Substitutions in an antibody Fv against a bacterial lipoyl-binding domain-containing protein

Target sequence: MKVVDLTIPDIGDADSIELIQWNFKEGETFAEGDEICDLVTDKATFSLEAPSAGVIQKILIPAKSKVEIGQKAAILEIQEDA

Starting Fv, with each chain numbered sequentially: VH: EVKLVESGGGLVQPGGSLKLSCATSGFTFSRNKMYWVRQNSEKRLEWVAFITNNGESTFYADIVKGRFTISRDNAKNTLYLQMSRLKSEDTAMYYCTRVKTVKLEGPMTQLVLLDWGQGTLVTVSA VL: DIQMTQTTSSLSASLGDRVTISCRASQDIGSALNWYQQKPDGTVKLLIFYASKLQSGVPSRFSGSGSGTDYSLTISNLEQEDIATYFCQQGLTLKVTFGGGTKLEIL

Structure prediction before any mutation:
Amino acid sequence: MKVVDLTIPDIGDADSIELIQWNFKEGETFAEGDEICDLVTDKATFSLEAPSAGVIQKILIPAKSKVEIGQKAAILEIQEDA
Amino acid sequence: EVKLVESGGGLVQPGGSLKLSCATSGFTFSRNKMYWVRQNSEKRLEWVAFITNNGESTFYADIVKGRFTISRDNAKNTLYLQMSRLKSEDTAMYYCTRVKTVKLEGPMTQLVLLDWGQGTLVTVSA
Amino acid sequence: DIQMTQTTSSLSASLGDRVTISCRASQDIGSALNWYQQKPDGTVKLLIFYASKLQSGVPSRFSGSGSGTDYSLTISNLEQEDIATYFCQQGLTLKVTFGGGTKLEIL
């Protein structure tokens, strides 16, 4: 297991980004490809996917928050590649 | 079987209030985003309000913002729409809809109205 | 906001016919386009999502196509149960919008 940051990706030209929902709680396990949280902009809707199976260690940004590209949204503990 | 049943519509005077309910069954309500969508007398469909799974984020069409409040009770599997300061232009059939999120390219998603109730009629008339 | 246009408001056809209903978005929506059927009694059902994907339980005589700003719903081998109004909807933005509808009548 390794600890990584979940960061807001570069999603292109948008006026603002809002994190509207966490799909998992702190300590709840997820599988690779699961949608961890949902974002919206004026241009589109987005979901951030789990890079591998793991757990949310800590949520840094509550739902209904404006966020910036590159901002740390959560700390994840995930499985390492074999 | 998925069911969405709206209720609480009726005749109300301008400036009045109504509270709509949508009773749901046949799916895990707490795992689903929801819309209220309305259809006016010209048969035009328009979204009214949107709520996330646990109700932390809500969004409203500009024409109802400040007058309508969407909410949910996940223990009762019920979606609500509180309508205040009603206007004649709010006359419509109000539908409760279950959202399906579908992946597009990369992290982008689209919103699909997977299941619809039969609607409840709101008439705002002097 | 993204405007959705269905230029044909009503359409008549015969049983067994093939019909195509058009929908245009005011900007590229990346195939985030869904089709709905509203029966005369007011009930609404999802037919097609992501421009061309058939919803579970929907007859295969329904199909969708298009990309960018231009989309179509095709109904092959029309049946009496297909008497309905058909709406397109963009789902790219949270502020979803609908076309004005195309009413299908069967002669």

All structures and effects described here are computed predictions, and none rests on a binding measurement.

1. Heavy-chain P107L, in CDR-H3, is predicted to be helpful. The proline packs against target F46 and forms a backbone-to-backbone hydrogen bond with target S47. Leucine keeps that bond but packs against P9, in a target loop. Its longer, branched side chain probably reaches a nonpolar surface that the compact proline ring cannot. This mutant becomes the incumbent, the best design so far and the parent of the next mutant.

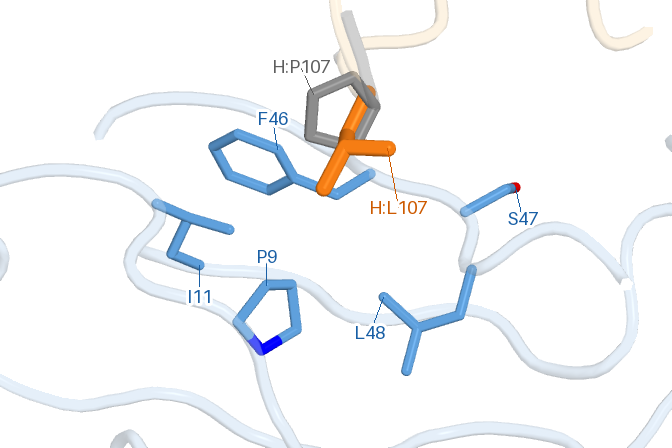
Heavy-chain P107L near target P9, F46 and S47, with the old side chain gray, the new one orange and target residues blue. Dashes in these pictures mark polar contacts in a single prediction; the text counts only contacts that most of the models share.

2. Heavy-chain R31T, S57K and M108N together underperform badly in silico. In the incumbent, R31 has no steady target contact, S57 packs on target I20 and hydrogen-bonds to its backbone, and M108 covers target A44 and F46. The mutant has no reliable pose, so its contacts are unknown. Lysine may be too long for the serine's place, and asparagine too polar for the methionine's, but the effects cannot be separated. All three are discarded.

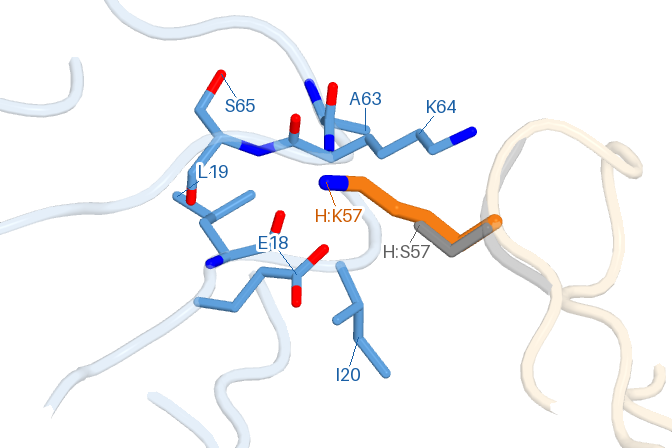
Heavy-chain S57K, overlaid on the incumbent's pose, near target E18, I20 and K64.

3. With heavy-chain E56W, S57D and K103H, the Fv is predicted to bind far more weakly. The original residues pack against target A63, hydrogen-bond to the target I20 backbone and form a salt bridge with target E49, respectively. No dependable pose emerges. Trading a lysine for a mostly neutral histidine plausibly costs the charge pairing, though the added bulk and charge in CDR-H2 could also matter. The incumbent stays.

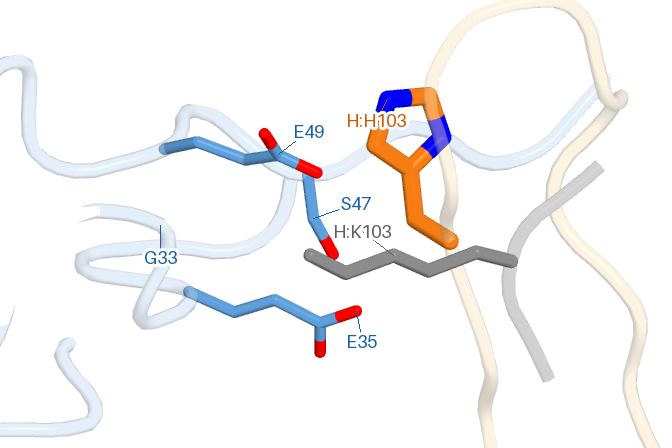
Heavy-chain K103H, overlaid on the incumbent's pose, near target G33, E35 and E49.

4. Heavy-chain R31K with light-chain L94V makes the modelled interaction stronger. Neither arginine nor lysine at heavy-chain 31 holds a steady target contact. In CDR-L3, the incumbent's leucine only grazes target V40 and T45, whereas valine packs against V40. A shorter hydrophobic side chain may sit more snugly on this strand, although the pairing prevents crediting it alone. Both substitutions enter the incumbent.

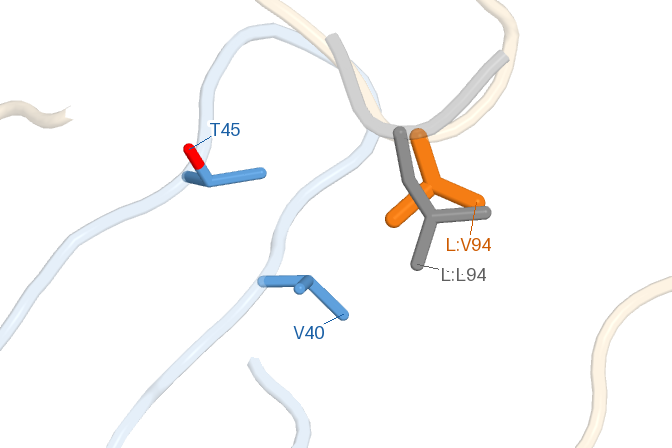
Light-chain L94V beside target V40 and T45.

5. Heavy-chain K31R and L107P, both reversions, are predicted to be very harmful. R31 now forms a salt bridge with target E28 and a hydrogen bond to the target N23 backbone. P107 keeps the bond to target S47 but exchanges target P9 for F46, and heavy-chain K103 loses a hydrogen bond to the target G33 backbone. The result agrees with mutant 1 in favoring leucine, and shows that new polar contacts need not improve a design. Neither reversion is kept.

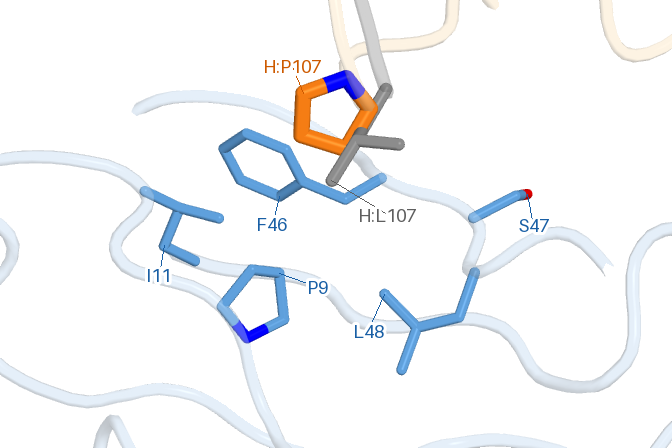
Heavy-chain L107P among target P9, I11, F46 and S47.

6. Light-chain K53R is predicted to be harmless, with no clear gain either. This CDR-L2 position makes no lasting contact with the target as lysine or arginine. The exchange preserves the positive charge and lies away from the interface, which probably explains the indifference. The incumbent retains lysine.

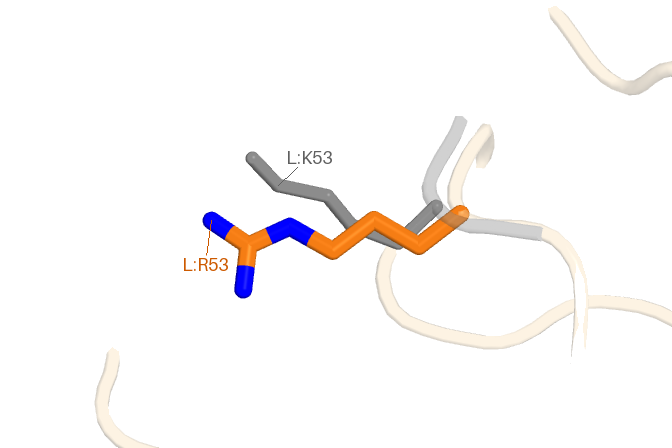
Light-chain K53R, with no target residue near enough to be drawn.

7. Combining heavy-chain T52H and L107Y with light-chain L92M, the mutant underperforms by a wide margin in silico. Heavy-chain T52 had packed on target I20 and Q21, and L107 on target P9. Light-chain L92 had packed on target A44 while bonding, backbone to backbone, with target T45. The mutant cannot be placed with confidence. Rings may crowd sites suited to threonine and leucine, but with three contact positions altered, the cause is unresolved. None is adopted.

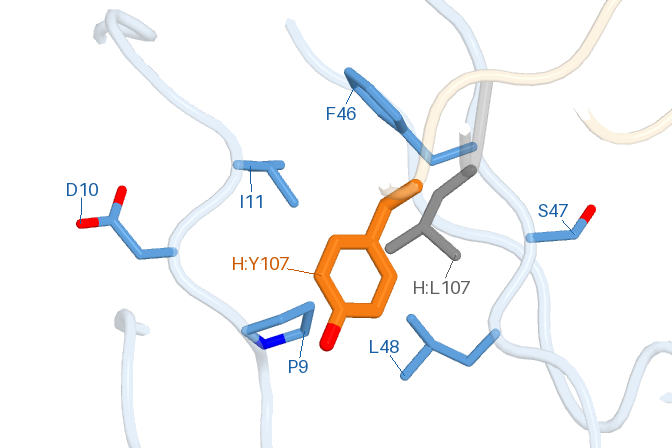
Heavy-chain L107Y near target P9, D10, I11 and F46.

8. Heavy-chain Q110E with light-chain A32G leaves the modelled interaction about the same. Heavy-chain 110 only brushes target T45 as either glutamine or glutamate, and light-chain 32, in CDR-L1, has no steady contact before or after. The backbone of light-chain L92 gains a further hydrogen bond to target T45, perhaps through a small loop adjustment, but this brings no evident advantage. The incumbent is unchanged.

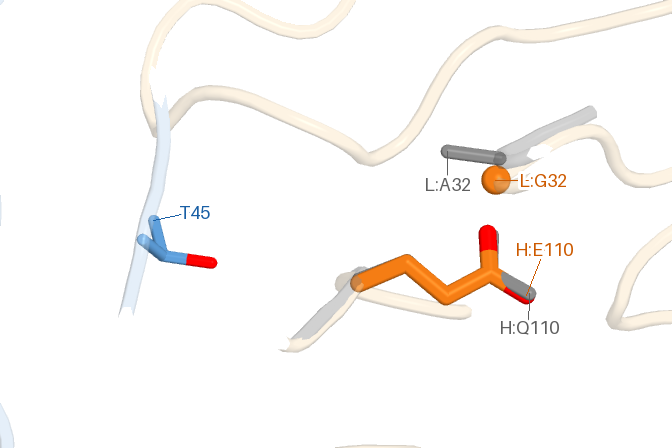
Heavy-chain Q110E and light-chain A32G, shown with target T45.

9. The heavy-chain pair K103R and L111R is predicted to bind much more weakly. In the incumbent, K103 forms its salt bridge with target E49, packs against target E35 and hydrogen-bonds to the target G33 backbone, while L111 lightly touches target T45. The mutant yields no trustworthy pose. Arginine preserves the charge at 103, so its broader tip may fit poorly, or replacing the hydrophobic L111 may disturb CDR-H3. Both are dropped.

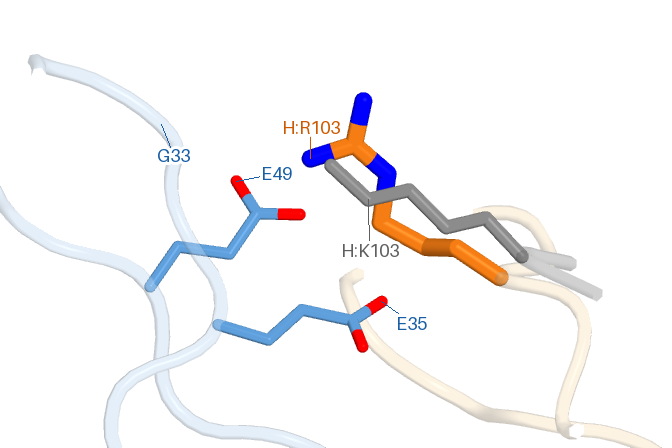
Heavy-chain K103R, overlaid on the incumbent's pose, near target G33, E35 and E49.

10. Heavy-chain T52R with light-chain L92Y and T93N is predicted to be severely harmful. The residues replaced pack against target I20 and Q21, target A44 and target K43, respectively, and no reliable pose shows what replaces those contacts. As in mutant 7, heavy-chain 52 is enlarged and light-chain 92 altered at once. Limited room is a reasonable inference, but neither site is tested alone. The incumbent stands.

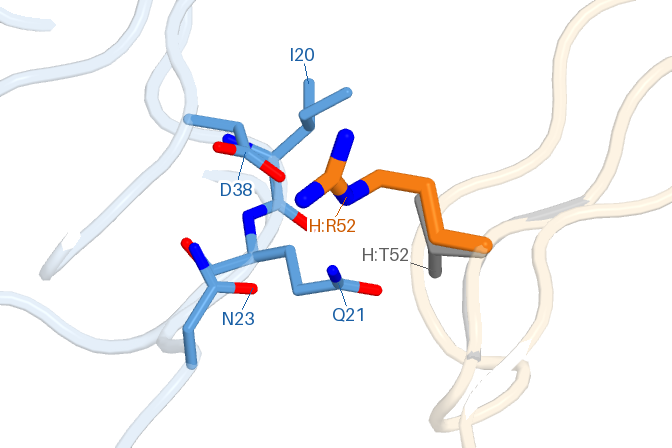
Heavy-chain T52R, overlaid on the incumbent's pose, near target I20, Q21 and D38.

11. With heavy-chain F59G and L107D, the modelled interaction gets far weaker. F59, in CDR-H2, had packed across target I20 and V40, and L107 against target P9. The mutant's position on the target is uncertain. Glycine removes the aromatic side chain altogether, and aspartate brings a charge to a nonpolar site, so either could cost hydrophobic packing. Neither is carried forward.

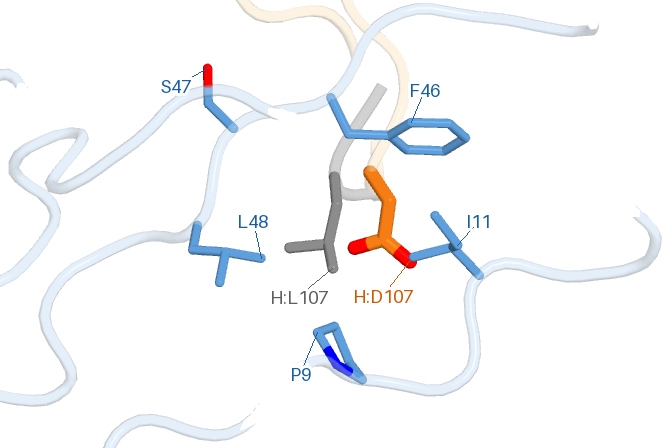
Heavy-chain L107D, overlaid on the incumbent's pose, near target P9, I11 and F46.

12. Heavy-chain K103H, this time alone, underperforms in silico. Histidine packs on target E49 and hydrogen-bonds to it, but the salt bridge is gone, as are the contacts with target G33 and E35. Heavy-chain L107 picks up packing on target F46, which does not make up the difference. This acidic patch seems to favor lysine's reach and full positive charge. The loss is milder than in mutant 3, suggesting that the CDR-H2 substitutions added to that one. Lysine stays.

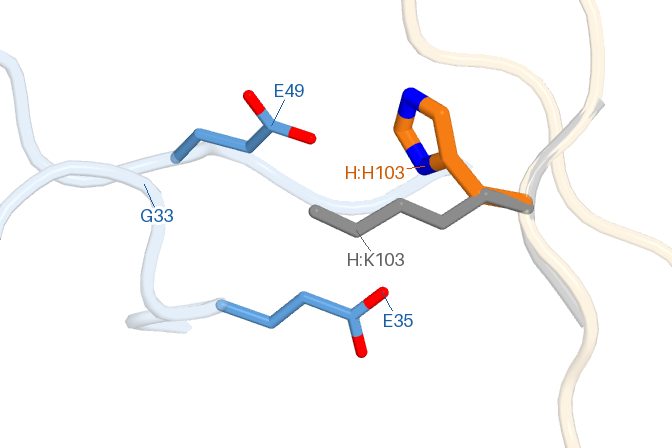
Heavy-chain K103H beside target G33, E35 and E49.

13. Heavy-chain Q110E with light-chain G30F and A32G is predicted to bind more tightly. As in mutant 8, E110 only skims target T45, G32 has no steady contact, and light-chain L92 gains a backbone hydrogen bond to T45. The sole difference from that neutral mutant is G30F, which therefore accounts for the gain in this background. Yet light-chain 30 makes no steady target contact as glycine or phenylalanine, so the contacts do not explain why. All three join the incumbent.

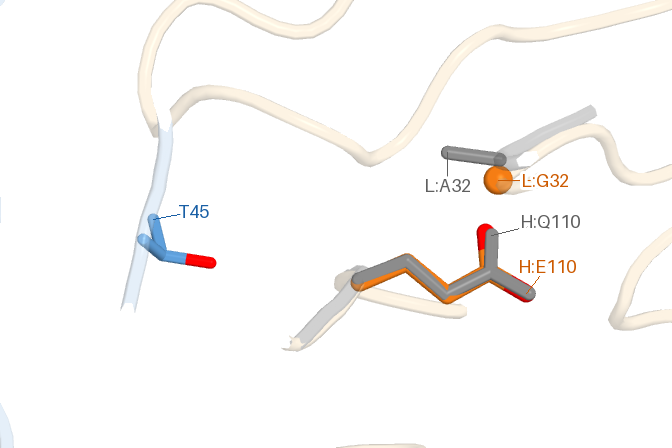
Heavy-chain Q110E and light-chain A32G, drawn with target T45.

14. Heavy-chain K33R, S57T and F59M, though fairly conservative, are together predicted to be strongly harmful. R33 in CDR-H1 preserves the salt bridge with target D38, and T57 keeps the packing and hydrogen bond at target I20. M59, however, only grazes target E18, I20 and V40, where phenylalanine packed on the latter two. Heavy-chain F50 gains contact with I20 without rescuing the design. Loss of the broad aromatic face is the likeliest cause, consistent with mutant 11, but is not isolated. The incumbent is retained.

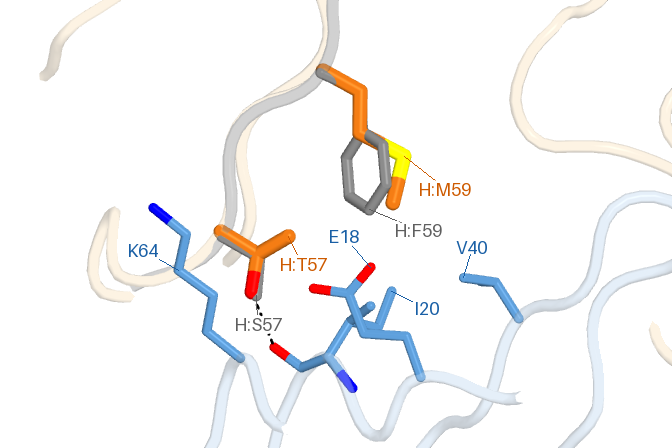
Heavy-chain S57T and F59M near target E18, I20 and V40.

15. Heavy-chain E56Y and L107H with light-chain V94H underperform heavily in silico. The incumbent's residues pack on target A63, P9 and V40, respectively, all small nonpolar partners. No convincing pose is found for the mutant. Each substitution introduces a ring with polar atoms, which may suit these surfaces poorly in shape or chemistry, though the blame cannot be divided. All are set aside.

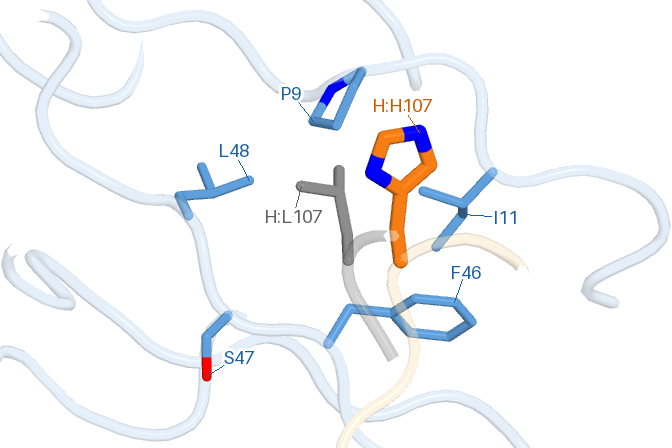
Heavy-chain L107H near target P9, I11, F46 and L48.

16. For heavy-chain N53H and S57D with light-chain V94M, the modelled interaction becomes much weaker. Heavy-chain N53 had packed on target Q21 and made a backbone hydrogen bond to it, S57 had engaged target I20, and light-chain V94 had packed on target V40. The resulting pose is too uncertain to interpret. Aspartate cannot ordinarily donate a hydrogen bond as serine can, and methionine may be too long for the valine's place, but both explanations are tentative. The incumbent remains.

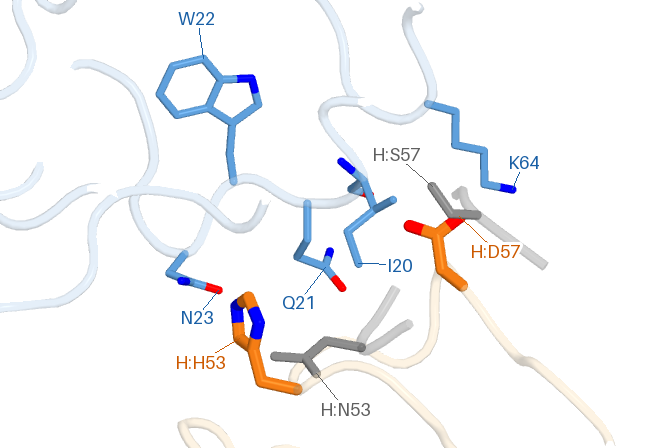
Heavy-chain N53H and S57D near target I20, Q21 and K64.

The best design overall is mutant 13, carrying heavy-chain R31K, P107L and Q110E and light-chain G30F, A32G and L94V. It far outperforms the starting Fv in silico, and its interface is predicted with confidence.

Final sequence: VH: EVKLVESGGGLVQPGGSLKLSCATSGFTFSKNKMYWVRQNSEKRLEWVAFITNNGESTFYADIVKGRFTISRDNAKNTLYLQMSRLKSEDTAMYYCTRVKTVKLEGLMTELVLLDWGQGTLVTVSA VL: DIQMTQTTSSLSASLGDRVTISCRASQDIFSGLNWYQQKPDGTVKLLIFYASKLQSGVPSRFSGSGSGTDYSLTISNLEQEDIATYFCQQGLTVKVTFGGGTKLEIL

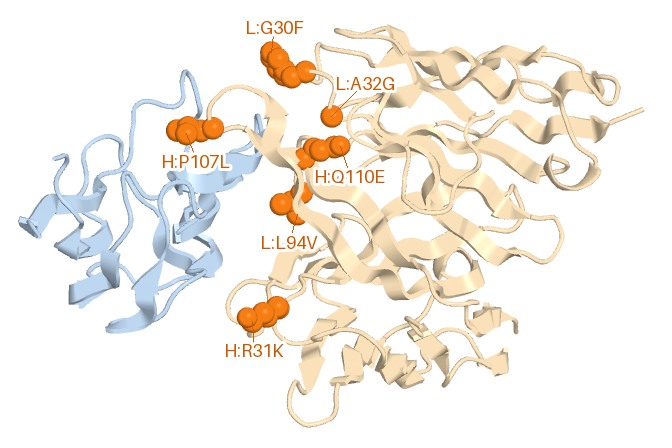
The whole final complex, with the target pale blue, the Fv pale orange and side chains that differ from the start as orange spheres.

The predictions favor a binder that hydrogen-bonds along the target strand running from A44 to S47, using heavy-chain L107 and T109 and light-chain L92. Around those bonds they favor nonpolar packing: heavy-chain leucine 107 on target P9, heavy-chain methionine 108 on target A44 and F46, light-chain leucine 92 on target A44 and light-chain valine 94 on target V40. At target I20 and Q21, the favored design keeps small polar residues at heavy-chain 52, 53 and 57, with aromatic heavy-chain F59 spanning target I20 and V40. Heavy-chain lysines 33 and 103 answer the negative charges of target D38 and E49. Light-chain F30 also helps in the background tested, for reasons the contacts leave open.

The clearest things to avoid, by these predictions, are proline at heavy-chain 107 and histidine at heavy-chain 103, since each was compared singly. Evidence from combined substitutions also argues, less firmly, against removing the ring at heavy-chain 59, putting large or charged residues at heavy-chain 52 and 57, and placing polar groups on the nonpolar contacts of CDR-H3 and CDR-L3.